Side-chain variation at the interface of a minibinder and a VOC family protein

The surface covered by the binder lay across strands and loops of the target, a VOC family protein from Gemmatimonadaceae. The strands offered a largely hydrophobic patch, while the loops carried mostly polar and charged side chains. The binder was a helical miniprotein of 82 residues. All structures and binding outcomes described here were predicted by computer, and none was measured.

Target sequence: MTHTLDNVFGYRGDAMHLPVPNLTAALPFYETVLGFRVVSRGDAPLPHAILARDRVQIGLEENGGDPTQDGCAFHVRGLTALFDEFATRGLAKAPSDFGVEQRDGVAWTVCYVIAPDGLCYWFGERGIT

Starting binder sequence: MKTLFERLAEEALSPAFLARAERRGYPPGPFRHIVRKVRDDPADEFYVPYLLRMVRSPRFLRELREVSPEAYEVAREIVAEQ

Here is the predicted structure of the unmutated complex.
Amino acid sequence: MTHTLDNVFGYRGDAMHLPVPNLTAALPFYETVLGFRVVSRGDAPLPHAILARDRVQIGLEENGGDPTQDGCAFHVRGLTALFDEFATRGLAKAPSDFGVEQRDGVAWTVCYVIAPDGLCYWFGERGIT
Amino acid sequence: MKTLFERLAEEALSPAFLARAERRGYPPGPFRHIVRKVRDDPADEFYVPYLLRMVRSPRFLRELREVSPEAYEVAREIVAEQ
């Protein structure tokens, strides 16, 4: 196992109702580029899908929210390997795009990904010390 | 003479902005990421329109104003120049 998504945290506390304007248009990016699997999908009460990869789940929903105001953070083990995988799947990001952010006194290696739906995702790997 | 994007970046990327956002439970990372991108390339065909979508949102502006009146005013000037 070279890499894994270990945990997920919604920016507004909820990663299971992330706003998308069009669910059908949004899903291909998650499945083909980010390697998520759709584990359930429905239309009631609103069009929605639950997506899973590794140890995390997220939900996408046509709930009228603004994608530029929402998203979630993924905690990653093996960030370089993950982004090498994403690149083979077509993502135009590379380890040269990584930055460093301090969170809770610990340095994190970070890369942001904005999906075609407008949701901005944070992928971070905790530093050793 | 500083551009509006440079003025926004000075405030939004400051340690003080980060501290105020964290105290209010406002997640500053995505906004600061976008601001950094438009500071570095003010003609960027992806990040500049993305920033404009963010700062046109009334909810975003209300939240930004509570974190930083200075950043809020610059964001309003950016919108007004469009």

In the starting design, binder helix 3 placed Pro30 against target Tyr11 and Cys120, and His33 against target Tyr112, which also formed a hydrogen bond with the backbone of binder Gly29. From helix 4, Phe46 and Tyr50 covered target Ile114, while Tyr50 and Arg53 met target Thr68. Helix 5 faced the target's loops, with Phe60 against target Gln69, and Arg59 and Glu63 beside target Arg12. Each new design was made from the best design so far, and all mutations were in the binder.

1. R53A, in helix 4, was predicted to loosen the binder's grip severely. Arg53 had rested against target Thr68, and with alanine in its place the binder could not be positioned reliably on the target. Alanine probably lacked the reach to cover this loop, and it offered no positive charge to complement the nearby target residues Asp66 and Asp117.

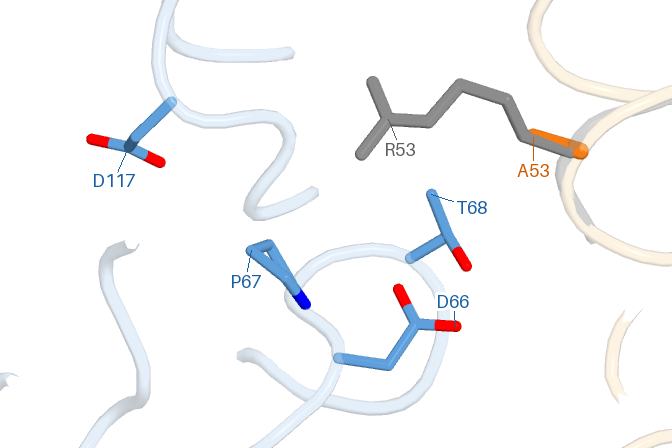
R53A overlaid on the earlier design's pose, with the old side chain in gray, the new one in orange, and target Asp66, Pro67, Thr68 and Asp117 in blue. In every panel, a dashed line is a polar contact in that particular model; some don't hold up in repeat predictions, and the text doesn't count them.

2. Against the starting design, R53E likely lost on binding by a wide margin. Glutamate replaced the arginine that had met target Thr68, and no dependable model of the complex emerged. A long polar side chain was thus not sufficient here, and the negative charge may have been repelled by the target's aspartates.

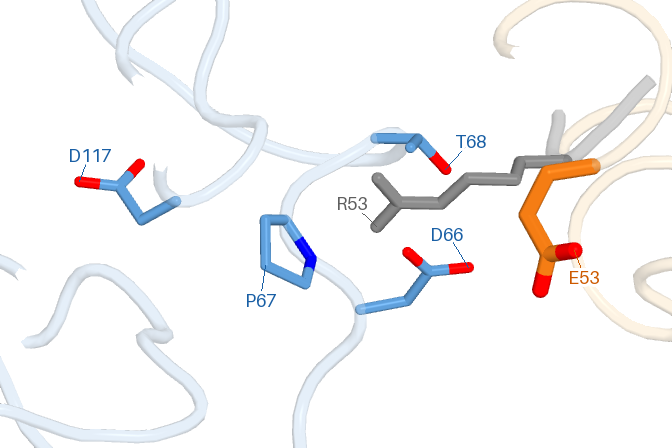
R53E superimposed on the earlier design's pose, beside target Asp66, Thr68 and Asp117.

3. P30Y, in helix 3, was a probable major impairment to binding. Tyrosine retained the proline's contacts with target Tyr11 and Cys120, reached target Tyr112, and formed hydrogen bonds to the target backbone at Thr68 and Asp70. Binder Tyr26 also came against target Tyr11. These gains did not explain the result, although proline's compact, rigid ring may have suited the start of the helix better.

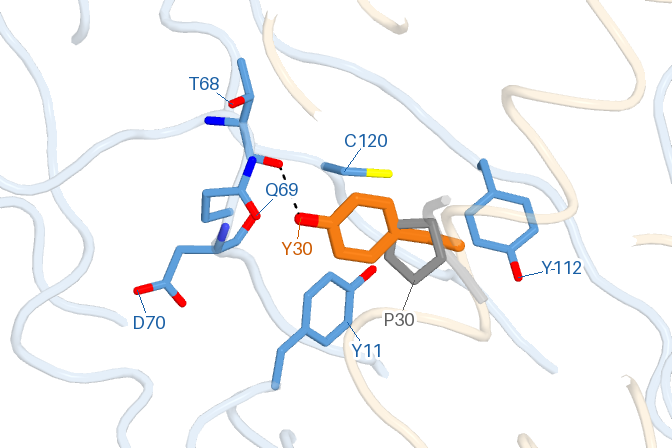
P30Y among target Tyr11, Thr68, Asp70, Tyr112 and Cys120.

4. With F46R, in helix 4, the modelled grip weakened greatly. Phenylalanine had lain against target Ile114, whereas arginine found no lasting partner on the target. Isoleucine's hydrocarbon side chain favors a nonpolar neighbor, and it presumably gave a charged group little reason to leave the solvent.

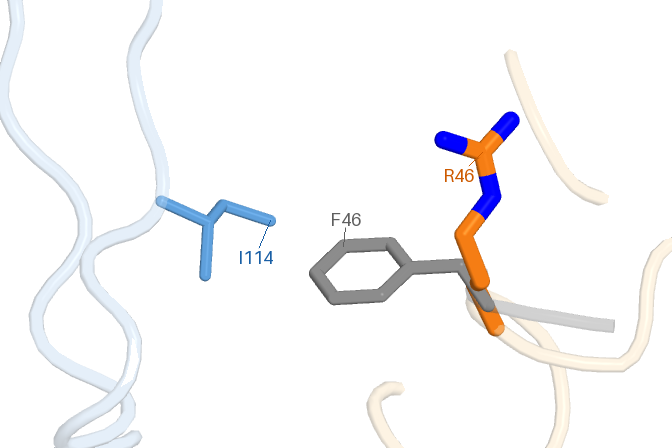
F46R next to target Ile114.

5. Against the starting design, I34V in helix 3 together with P49E in helix 4 likely won on binding. Ile34 had only grazed target Ile114, and the shorter valine made no persistent target contact, nor did either residue at position 49. The contacts therefore left the gain unexplained, and neither mutation could be credited alone. Both were carried forward in what became the best design so far.

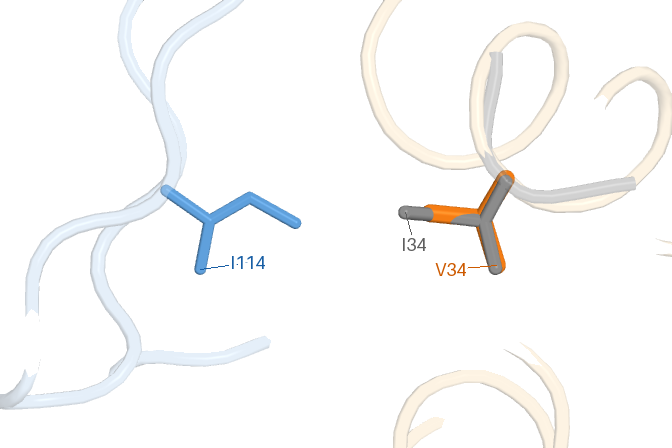
I34V near target Ile114.

6. P30V combined with Y50D amounted to a severe predicted impairment, with no trustworthy placement of the binder. Pro30 had met target Tyr11 and Cys120, while Tyr50 had covered target Thr68, Ile114 and Gly118 and hydrogen-bonded to the Gly118 backbone. A short, charged aspartate seemed ill suited to that partly nonpolar site, but its effect could not be separated from the loss of proline.

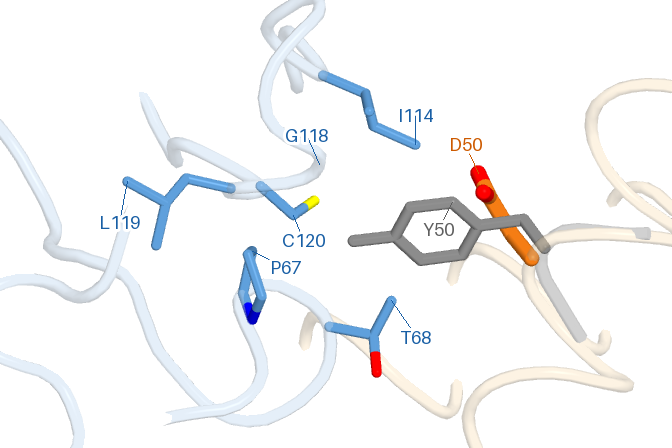
Y50D overlaid on the earlier design's pose, among target Thr68, Ile114, Gly118 and Cys120.

7. The computed grip of the P30F variant loosened sharply. Phenylalanine touched target Tyr11 and Cys120 just as proline had, so the contacts gave no explanation. Taken with P30Y, the result suggested that the difficulty lay in aromatic bulk or in losing proline's backbone constraint, since it arose with or without a hydroxyl.

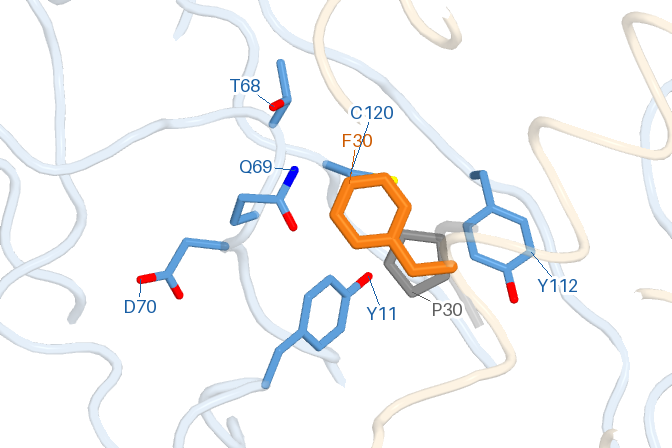
P30F surrounded by target Tyr11, Thr68, Gln69, Tyr112 and Cys120.

8. Compared with the best design so far, P30S paired with R59E likely lost heavily on binding. Arg59, in helix 5, had lain against the similarly charged target Arg12, so glutamate could in principle have turned repulsion into attraction. Yet no reliable bound arrangement was found. Serine may have covered target Tyr11 and Cys120 less well than proline, although either mutation could have been responsible.

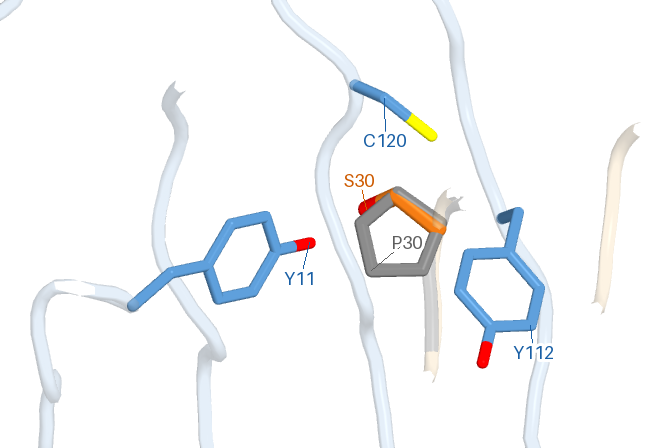
P30S superimposed on the earlier design's pose, with target Tyr11, Tyr112 and Cys120.

9. Y47S, in helix 4, was a probable large setback for binding. In the best design so far, Tyr47 leaned on target Ile114, whereas serine kept no stable contact. The hydrogen bond between the binder's Gly29 backbone and target Tyr112 also disappeared. The ring may therefore have both covered hydrophobic surface and helped to seat helix 3.

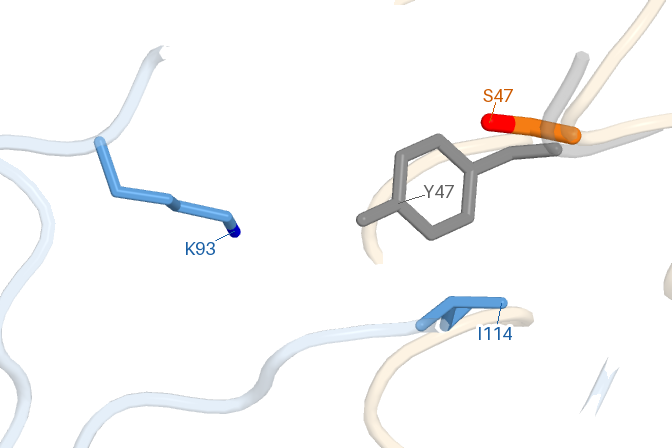
Y47S beside target Lys93 and Ile114.

10. With H33F, in helix 3, the predicted grip neither tightened nor loosened appreciably. Phenylalanine preserved the histidine's contact with target Tyr112 and extended to target Ile114. A nonpolar ring appeared compatible with these strand residues, but the added contact brought no clear advantage and the mutation was not retained.

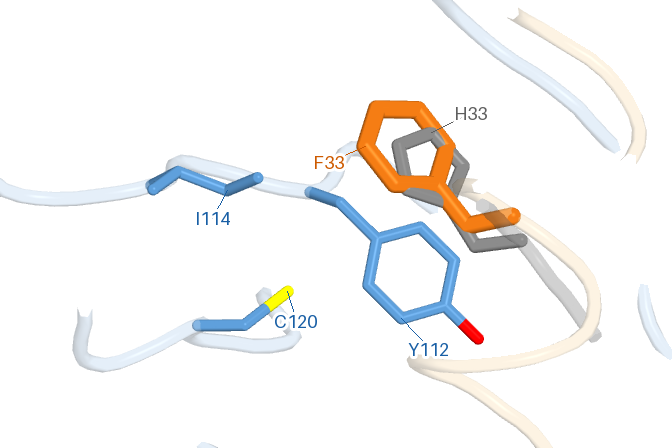
H33F facing target Tyr112, Ile114 and Cys120.

11. Against the best design so far, F60L in helix 5 likely won on binding. Leucine lay against target Gln69 as phenylalanine had, while a salt bridge between binder Arg53 and target Asp66, present in design 5, was lost. The contacts did not account for the gain, though a smaller aliphatic side chain may have fitted the loop more easily. F60L joined I34V and P49E in the new best design so far.

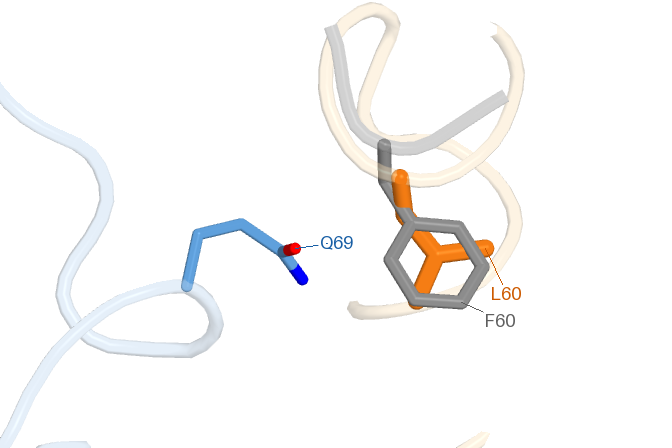
F60L alongside target Gln69.

12. R53W was a severe impairment to predicted binding. Where arginine had lain along target Thr68, tryptophan left the binder without a credible position on the target. Since small, acidic and aromatic replacements had all fared badly, the site seemed to favor arginine's combination of flexible reach and positive charge, even without a constant salt bridge.

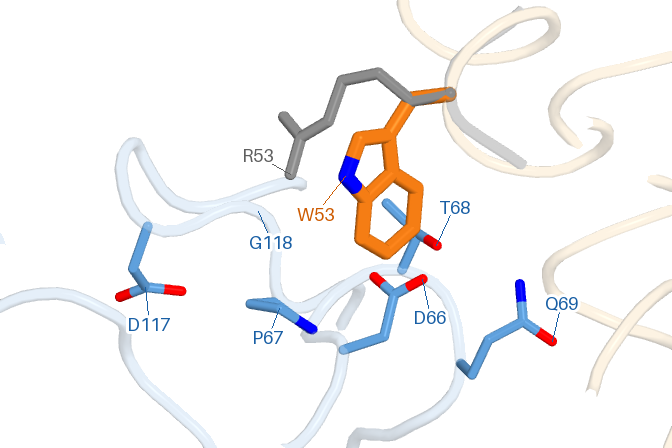
R53W overlaid on the earlier design's pose, near target Asp66, Thr68, Gln69 and Asp117.

13. With S57P and E63W together, the modelled grip slackened drastically, and the binder's placement became uncertain. Ser57, in the loop before helix 5, had touched target Gln69, and Glu63, within that helix, had formed a salt bridge with target Arg12. Proline may have distorted the loop and tryptophan could not supply the charge, but their separate effects remained unknown.

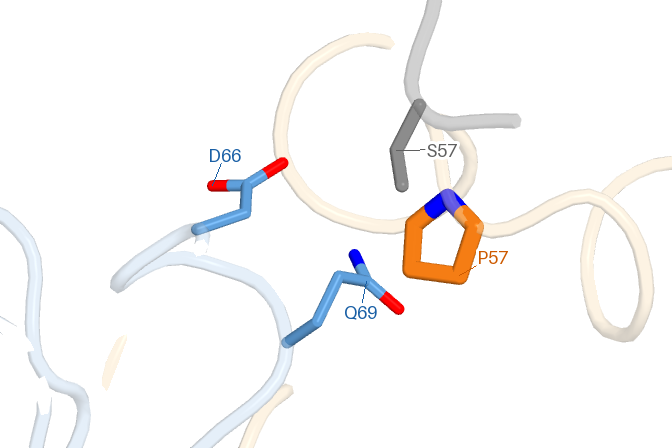
S57P superimposed on the earlier design's pose, beside target Asp66 and Gln69.

14. Relative to the best design so far, S57R likely lost on binding. Arginine kept the serine's contact with target Gln69 and added packing and a salt bridge with target Asp66, which also paired with binder Arg53 again. The decline was not evident from these contacts. One possibility was that gathering two arginines around one aspartate cost more than the ion pairs returned.

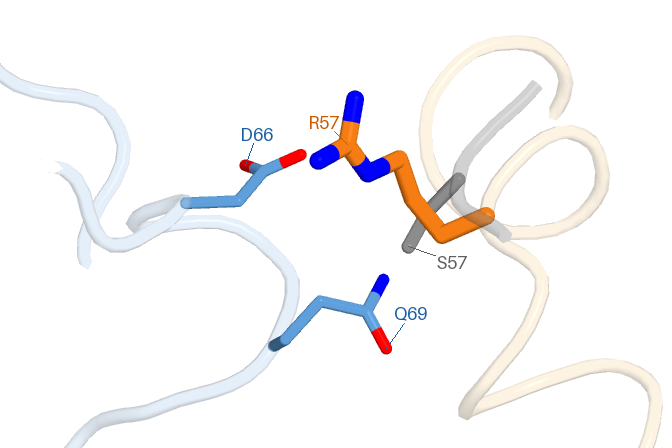
S57R with target Asp66 and Gln69.

15. R59W was a probable major impairment to binding. Tryptophan stayed against target Arg12 and removed the pairing of like charges. Binder Arg53 gained a salt bridge to target Asp66, and binder Met54 a backbone hydrogen bond to target Gln69. However, target Arg12 lost its contact with binder Pro27 and its salt bridge with binder Glu63, and binder Leu60 parted from target Gln69. The bulky ring may have displaced interactions worth more than those it brought.

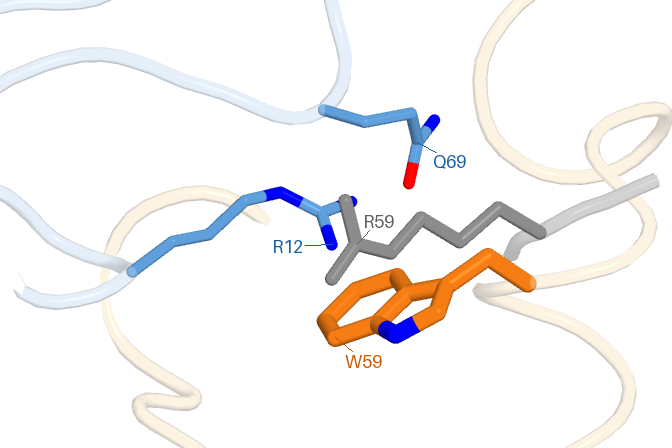
R59W near target Arg12 and Gln69.

16. The expected grip of the H33M variant was essentially unchanged. Methionine took over the histidine's contact with target Tyr112, although binder Tyr47 no longer met target Ile114. Together with H33F, this suggested that position 33 could cover the tyrosine with or without a ring. Histidine was kept.

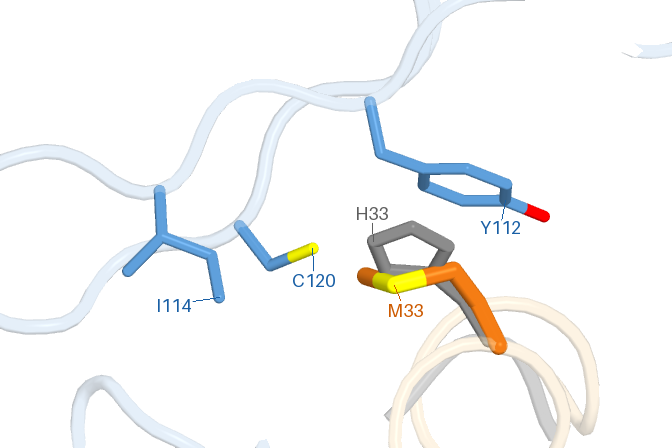
H33M facing target Tyr112, Ile114 and Cys120.

17. Against the best design so far, Y50F likely lost a great deal on binding. Tyr50 had sat among target Thr68, Ile114 and Gly118, hydrogen-bonded to the Gly118 backbone. Phenylalanine differed only in lacking the hydroxyl, yet the binder could no longer be placed with confidence. This pointed to the hydrogen bond as an anchor that the ring alone could not provide.

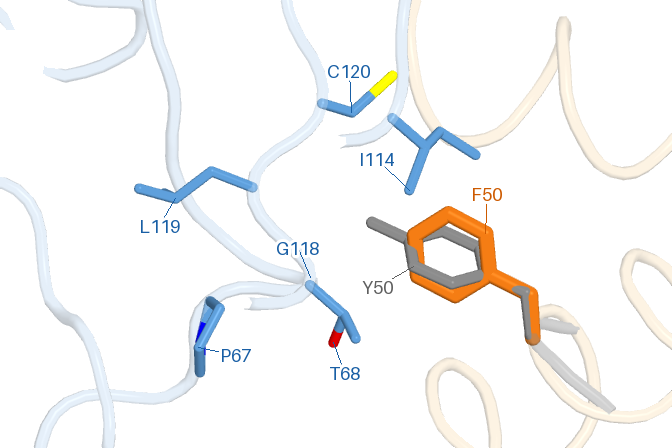
Y50F overlaid on the earlier design's pose, among target Thr68, Ile114, Gly118 and Cys120.

The best design overall was design 11, which carried I34V, P49E and F60L. It was predicted to bind far better than the starting design, and its interface was modelled with confidence.

Final binder sequence: MKTLFERLAEEALSPAFLARAERRGYPPGPFRHVVRKVRDDPADEFYVEYLLRMVRSPRLLRELREVSPEAYEVAREIVAEQ

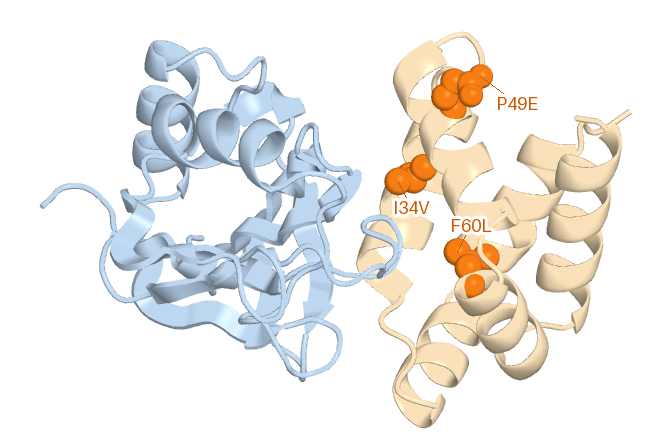
The final complex, with the target in pale blue, the binder in pale orange, and the side chains changed by I34V, P49E and F60L as orange spheres.

Taken together, the predictions favored a binder anchored through helices 3 and 4. They called for tyrosine at position 50, with its hydroxyl available to the backbone of target Gly118, and for arginine at 53, against target Thr68 and near the target's aspartates. Aromatic rings at 46 and 47 were preferred over target Ile114 to the charged or small polar replacements tried. Proline was favored at 30, against target Tyr11 and Cys120, whereas position 33 accepted histidine, phenylalanine or methionine against target Tyr112.

Along the target's loops, the predictions favored leucine over phenylalanine at binder position 60 and serine over arginine at 57, both beside target Gln69. They supported keeping Arg59 and Glu63 around target Arg12, although Glu63 was changed only alongside another mutation, just as Val34 and Glu49 were favored only as a pair. They argued against large aromatic residues at 30, 53 and 59, against removing the Tyr50 hydroxyl or the Arg53 charge, and against assuming that an extra hydrogen bond or salt bridge would improve the interface as a whole.